The target is a YbaB/EbfC family nucleoid-associated protein from Bacteria candidate phyla, or possibly one domain of it.

Target sequence: MLDKFKQVYQLQKKAKEIQKELKNTEVEAKSADLMVKVILTADQKIKSVEINEALLNPSQKKELEEKLVRVLQEGMSRVQAVAAEKTKSLMGDLGINIPGI

Starting binder, a 70-residue minibinder: SSLVNQFFIPFIRAQAELVREIRGGDEDLREIAREVFRERLEDDREFFRDDDDEELQRALDELEEVLDEL

Co-folded model of the target and the binder:
Amino acid sequence: MLDKFKQVYQLQKKAKEIQKELKNTEVEAKSADLMVKVILTADQKIKSVEINEALLNPSQKKELEEKLVRVLQEGMSRVQAVAAEKTKSLMGDLGINIPGI
Amino acid sequence: SSLVNQFFIPFIRAQAELVREIRGGDEDLREIAREVFRERLEDDREFFRDDDDEELQRALDELEEVLDEL
């Protein structure tokens, strides 16, 4: 009973560390022509969008929209992979057996 | 559904199980558990606020329910 409580408490400390690391881990995605860049954090949040001035005119509205969607989709896919790898790495440091992990 | 959720779901359920085990026990232990697990619950609610994983949200709901009864 006391040993299980200590294990849960240690896991709570690790869970806080994992969430903090995910929030502080940035993932970048860029369009092929480098004109659209997004920065996401590994907790699946969008941090910033940068758009080259050359795309800021009415004639290129559709191109910008299409590139942004593609870059965001790629960014979200990369974020999921990075978050999974970071979580796995941090869990490996713990050495505690958790059911389902 | 992600690997992150696969870690947190069983951990949240283990907390709820522990809260159930101590419900009739030592008042000092219950108070510590109440404070520690509520802080963890609040952190998880914020971290997963946009996550639509039903199993994850049910696990959080279950933990909150047992803490409310503690």

The site takes in the target's N-terminal helix through K23, a later helical stretch from A83 to M91, the C-terminal tail ending at I101, and D43 and K45. Much of it is hydrophobic, with polar target residues such as K4, Q12 and Q19 mixed in. The binder meets it with two helices. The first lays F7, F8 and F11 against the target, while the second brings R40, D44 and F47 around target Q19.

Every structure here, and the effect of every mutation, comes from computational prediction rather than measurement. Each mutant is built on the running best and compared with it, and its mutations are carried forward only if it takes over that role. All mutations are in the binder.

## Mutant 1: I22V

I22V leaves predicted affinity essentially unchanged. Binder I22, in the first helix, has no consistent target contact in the starting model. The smaller valine rests against target M1 and F5, and binder A33 also reaches that phenylalanine. These added contacts bring no evident benefit, and the starting design remains the running best.

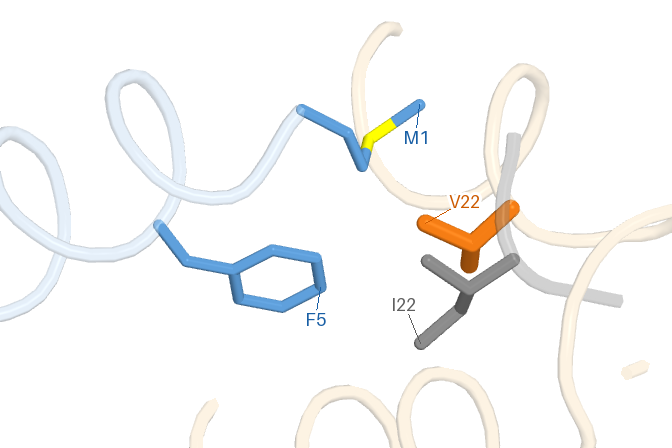
I22V beside target M1 and F5, with the old side chain in gray, the new one in orange and target residues in blue. The close-ups each come from a single predicted structure, whose polar contacts are dashed; the description keeps to bonds found in a majority of the models.

## Mutant 2: V36H

With V36H, predicted affinity decreases sharply. The original valine, in the second helix, lies against target Q12. The histidine mutant yields no reliable model of the complex, so its contacts are unknown. One plausible reading is that the ring is too bulky for the space beside the target helix.

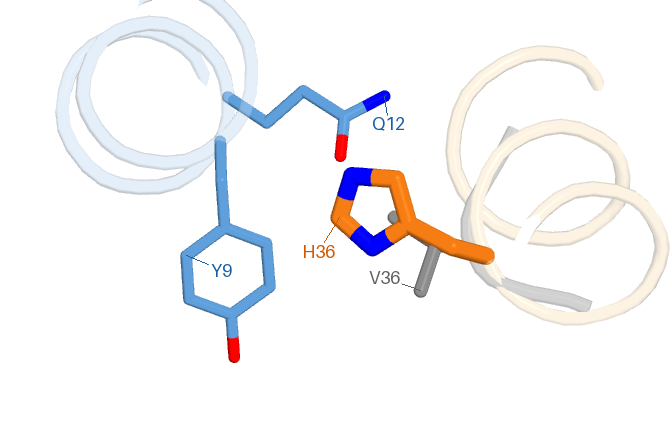
V36H laid onto the earlier design's pose, with target Y9 and Q12.

## Mutant 3: V4P+V36S

V4P+V36S is predicted to bind more tightly and becomes the running best. Near the start of the first helix, binder V4 touches only target A83, whereas proline reaches target L22 as well. Neighbouring binder L3 picks up target K88. Proline is often comfortable in a helix's first turn, where its missing backbone NH costs little. Serine at position 36 only grazes target Q12, which the valine lay against. Either mutation, or both, could account for the gain.

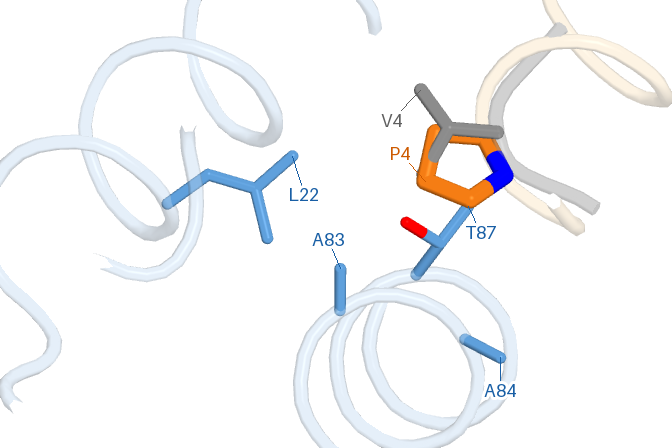
V4P with target L22, A83, A84 and T87.

## Mutant 4: L3V+D44I

L3V+D44I scores far below the running best. Before the change, binder L3 rests on target A84 and K88, and binder D44, in the second helix, hydrogen-bonds to target Q19. Valine shortens the first side chain, and isoleucine cannot make the hydrogen bond. The mutant's placement on the target is uncertain, and this pair alone cannot show which change matters.

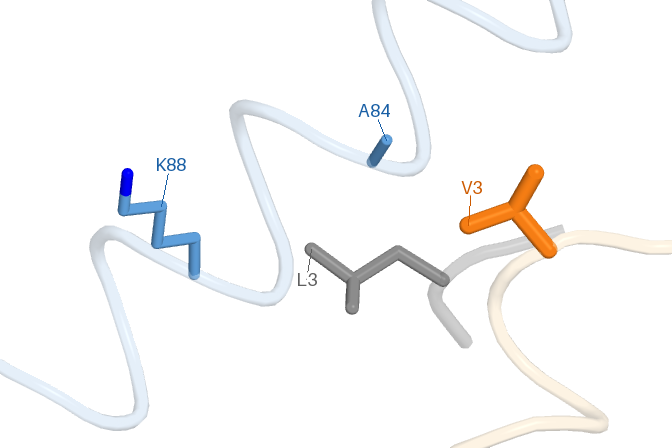
L3V laid onto the earlier design's pose, with target A84 and K88.

## Mutant 5: F8N

F8N is predicted to diminish binding severely. Binder F8 covers target A15, I18 and Q19, a largely nonpolar stretch of the N-terminal helix. Asparagine is smaller and polar, and no dependable bound structure emerges with it. The likely cause is the loss of a broad hydrophobic face.

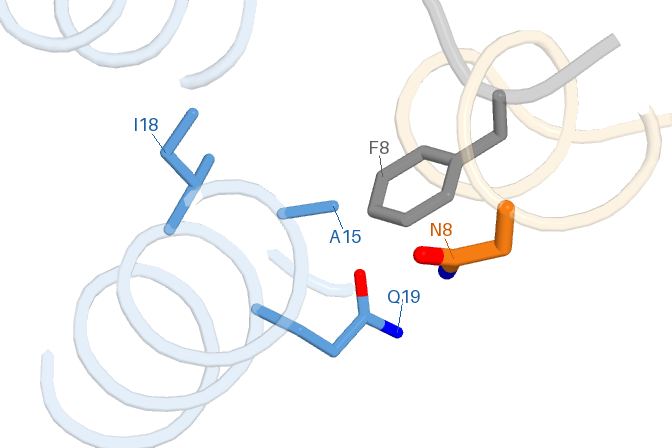
F8N with target A15, I18 and Q19.

## Mutant 6: F47W

F47W is predicted to bind much more weakly. At the far end of the second helix, binder F47 sits among target Q19, L22, K23 and D43. Tryptophan preserves aromatic character, yet the complex can no longer be modelled with confidence. This suggests that the niche suits a phenyl ring but not the larger indole.

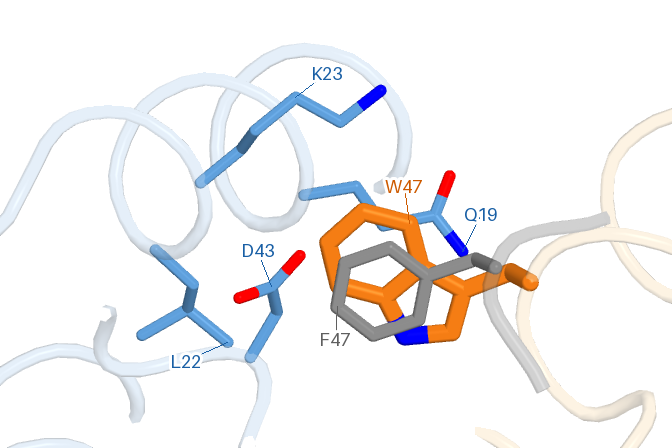
F47W with target Q19, L22, K23 and D43.

## Mutant 7: F7M+F11W

For F7M+F11W, predicted affinity decreases steeply. In the running best, binder F7 bridges target A15 and I18 on one side and M91, I98 and I101 on the other. Binder F11, a turn away, lies on target L11, Q12 and A15. Methionine trades a rigid ring for a flexible chain, and tryptophan adds bulk. Either could disturb the fit, and there is no trustworthy pose to separate them.

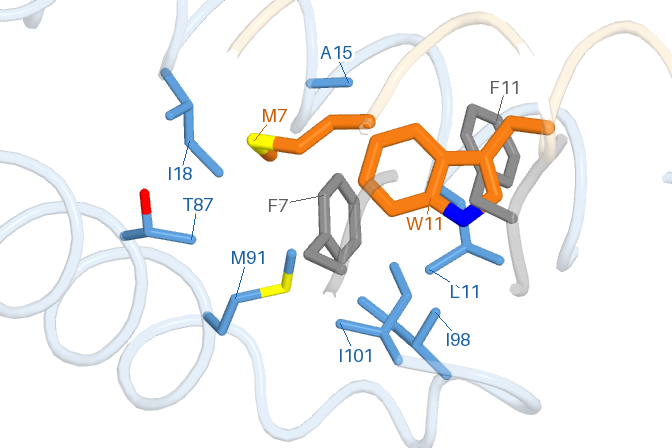
F7M+F11W with target L11, A15, I18, M91, I98 and I101.

## Mutant 8: D44A

D44A scores far below the running best. Alanine removes the carboxylate that hydrogen-bonds to target Q19, and the binder no longer takes up a well-defined position. Since alanine is small and favors helices, crowding is an unlikely cause, which points to the aspartate's polar interaction. Losing D44 could also be enough to explain mutant 4.

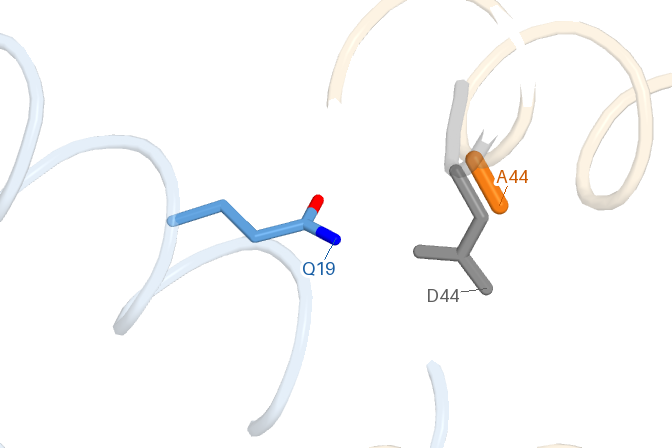
D44A with target Q19.

## Mutant 9: P10Y

P10Y is predicted to boost binding greatly and becomes the running best. The proline, inside the first helix, touches target G100 and I101 at the tip of the tail. Tyrosine instead reaches target L11, I96, I98 and P99, linking the N-terminal helix to the tail's hydrophobic residues. Replacing a mid-helix proline may also steady the binder's backbone.

The surrounding contacts shift as well. Binder L3 gains target T87 and I101, and binder Q6 also meets that isoleucine. In the second helix, binder I32, F37 and R40 lose their packing with target F5, Q12 and A15, respectively. The new aromatic contacts appear to outweigh those losses.

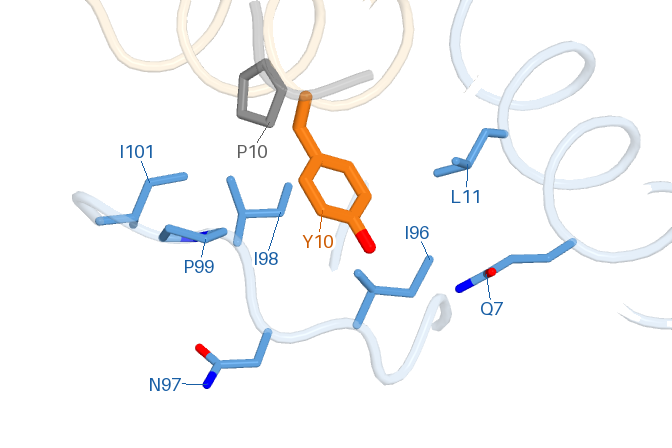
P10Y with target L11, I96, I98 and P99.

## Mutant 10: Q6N+F7L

Q6N+F7L is predicted to bind far more weakly. Asparagine keeps the contact of binder Q6 with target I101 and adds a hydrogen bond to the backbone of target G100. Binder F7 now spans target L11, K14, A15, I18, M91 and I98, but leucine retains only M91 and I98. Binder Q15 and F37 gain contacts with target Q12, while binder L3, P4 and F11 each give up some contact. Position 7's retreat from the N-terminal helix is the likelier cause, though it is not tested alone.

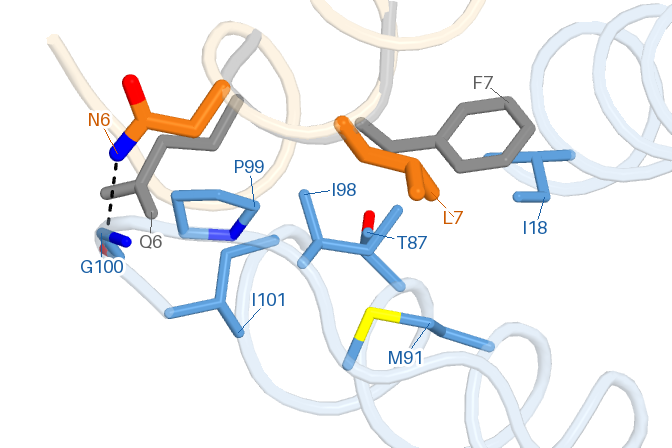
Q6N+F7L with target I18, M91, I98, G100 and I101.

## Mutant 11: F8K+R40M

Predicted affinity decreases heavily with F8K+R40M, and no convincing complex is obtained. Lysine puts a charge where binder F8 covered target A15, I18 and Q19. Methionine cannot reproduce the hydrogen bond from binder R40 to target Q19. Given mutant 5, losing F8 may be sufficient, so the cost of R40M remains unknown.

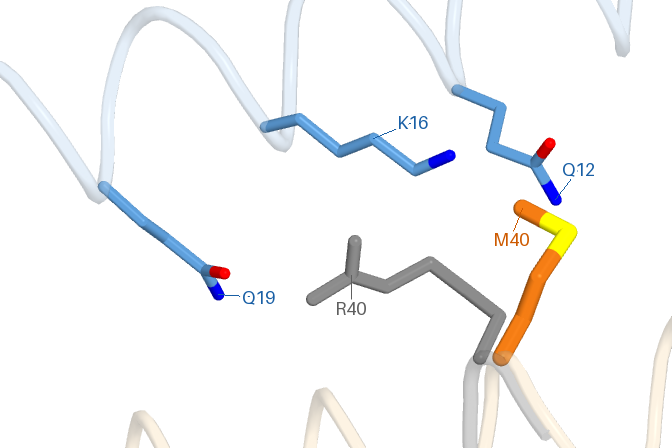
R40M laid onto the earlier design's pose, with target Q12, K16 and Q19.

## Mutant 12: L3V+F11T

L3V+F11T scores about level with the running best and is not carried forward. Valine preserves the contacts of binder L3 with target A84, T87, K88 and I101. Threonine keeps target L11 but lets go of target Q12 and A15. Binder Q15 and F37 move in on target Q12, perhaps compensating, although binder S36 loses its hydrogen bond there and binder Y10 loses target P99. Position 11 apparently need not be aromatic, and the tolerance of L3V here further implicates D44I in mutant 4.

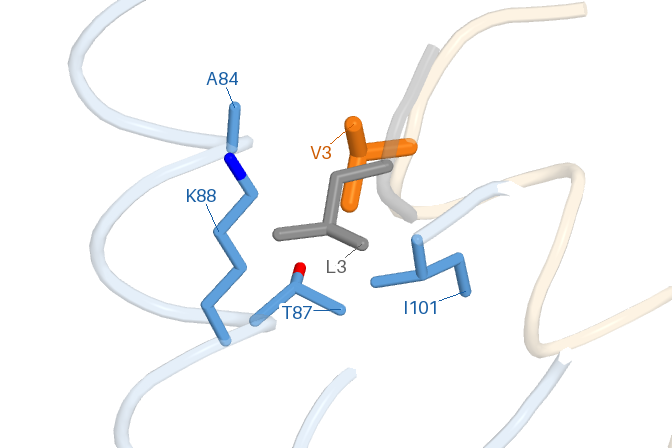
L3V with target A84, T87, K88 and I101.

## Mutant 13: F7H+E21I

F7H+E21I is predicted to diminish binding drastically. Histidine brings a smaller, polar ring to the mostly hydrophobic pocket that binder F7 fills between the target's helices and tail. Isoleucine removes the salt bridge from binder E21 to target K4. Both are plausible costs, but the modelled pose is too uncertain to apportion them.

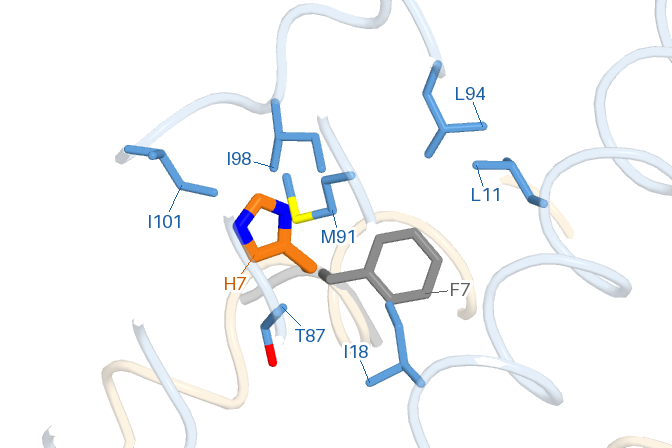
F7H laid onto the earlier design's pose, with target L11, I18, M91, I98 and I101.

## Mutant 14: F8A

F8A scores far below the running best. Alanine is nonpolar and suits a helix, but it is too short to cover target A15, I18 and Q19 as phenylalanine does, and the binder finds no reliable seat. Together with the asparagine and lysine variants, this suggests that position 8 needs size as well as hydrophobicity.

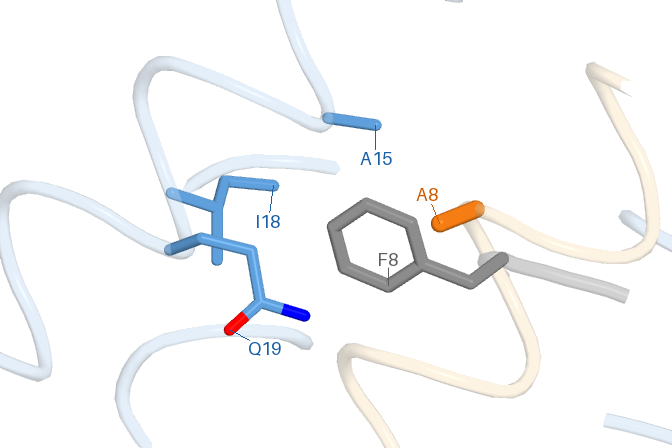
F8A with target A15, I18 and Q19.

## Mutant 15: D44Y

With D44Y, the binder is predicted to bind much more weakly. Tyrosine leans against target Q19 without making the aspartate's hydrogen bond. Binder R40 ends up near target K16, bringing like charges together. In the first helix, binder P4 trades target L22 for A84, binder F7 trades target K14 for I96, and binder Y10 loses target L11. Alanine, isoleucine and tyrosine differ widely in size, so the missing carboxylate is the simplest shared explanation.

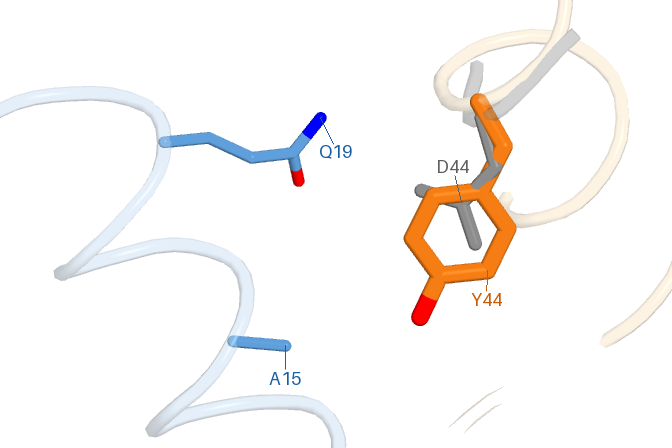
D44Y with target A15 and Q19.

## Mutant 16: A14I+L29G

A14I+L29G brings a large decrease in predicted affinity. Isoleucine at binder position 14 only skims target V8 and L11, just as alanine does. Glycine at position 29 nearly abolishes the leucine's contact with target F5 and may loosen the second helix. Farther away, binder L3 loses target T87 and I101, binder P4 loses target L22, and binder F7 gains target I96. The local contacts make L29G the more obvious suspect, but neither mutation is isolated.

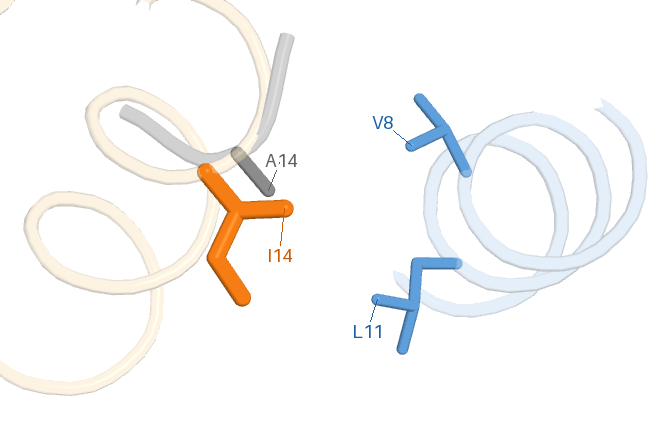
A14I with target V8 and L11.

## Mutant 17: F7L+R40K

F7L+R40K scores far below the running best. Of the pocket that binder F7 fills, leucine reaches only target M91. Lysine keeps the charge of binder R40 but lies along target Q12 and K16 instead of hydrogen-bonding to target Q19. Binder Y10 also loses target L11 and P99, and binder L3 loses target I101. As in mutant 10, leucine appears to underfill the pocket, although R40K may add to the cost.

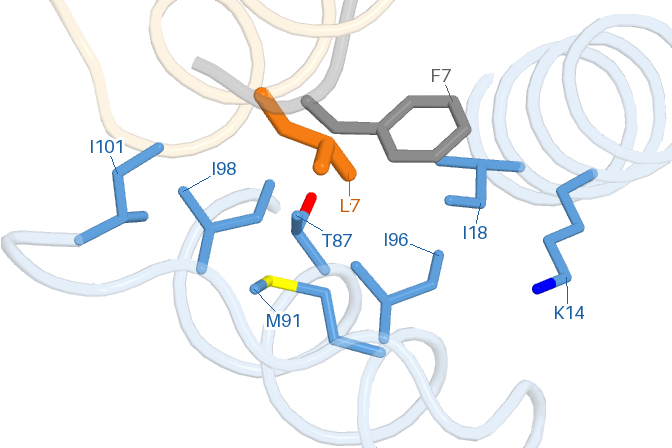
F7L with target K14, I18, M91 and I98.

## Mutant 18: Q6L+E17S

Q6L+E17S makes little difference to predicted affinity, so the running best stands. Leucine extends the contact of binder Q6 from target I101 to G100 as well. Serine replaces the salt bridge between binder E17 and target K4 with a hydrogen bond. Binder P4 loses target L22, and binder S36 loses its hydrogen bond to target Q12. Both mutated positions seem permissive, unless a gain at one hides a loss at the other.

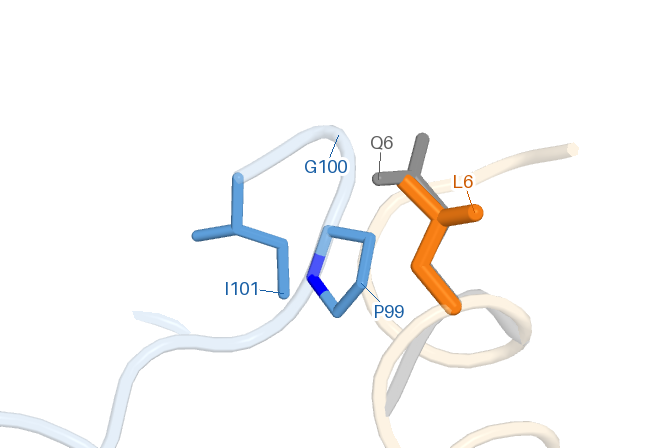
Q6L with target P99, G100 and I101.

## Mutant 19: F47T

F47T is predicted to bind more weakly. Binder F47 lies against target Q19, K23 and D43, whereas threonine only brushes Q19. The hydrogen bonds from binder D44 to target Q19 and from binder S36 to target Q12 disappear, as does the contact of binder F8 with target I18. The ring may therefore help hold its neighbours in place. With both a larger and a smaller residue scoring lower, phenylalanine looks well matched to this niche.

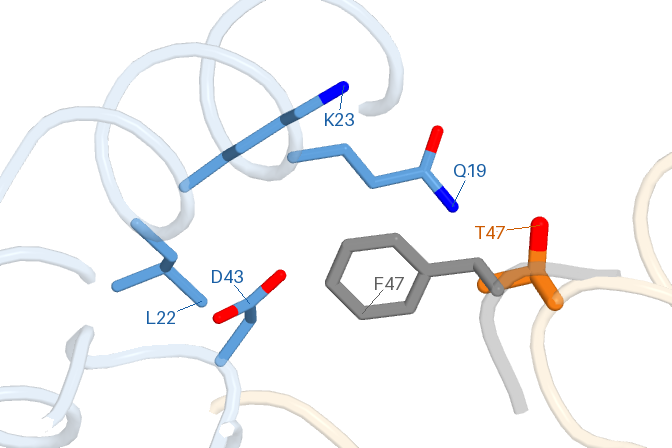
F47T with target Q19, L22, K23 and D43.

## The final design

The overall best is mutant 9, which carries V4P+V36S+P10Y. It scores far above the starting design, and its interface is predicted with confidence.

Final sequence: SSLPNQFFIYFIRAQAELVREIRGGDEDLREIARESFRERLEDDREFFRDDDDEELQRALDELEEVLDEL

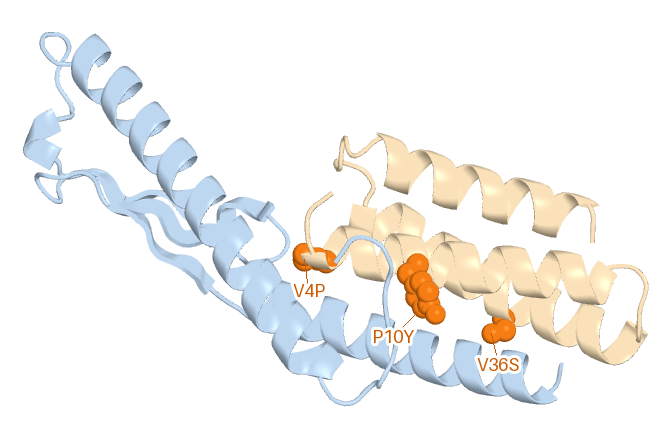
The final complex, with the target in pale blue, the binder in pale orange and the side chains that differ from the start as orange spheres.

## What this target wants

The predictions favor an aromatic cluster on the binder's first helix. Binder F8 covers target A15, I18 and Q19, and binder Y10 joins target L11 to I96, I98 and P99 in the tail. Binder F7 fills the space between the target's N-terminal helix, M91 and I98. Every mutant replacing it scores far lower, though each carries a second mutation.

On the second helix, the predictions favor aspartate at position 44 to hydrogen-bond with target Q19, and phenylalanine at position 47 beside it. Binder R40 bonds to the same glutamine and is worth keeping, as are binder E21 at target K4 and binder L29 at target F5, but the evidence for these comes only from double mutants. Proline at position 4 and serine at position 36 are favored as a pair.

Binder positions 3, 6, 11, 17 and 22 show room for variation, with no predicted gain from the changes tolerated there. The changes to avoid are small or polar residues at position 8, replacement of F7 or D44, a return to proline at position 10, histidine at position 36, and a much larger or smaller side chain at position 47.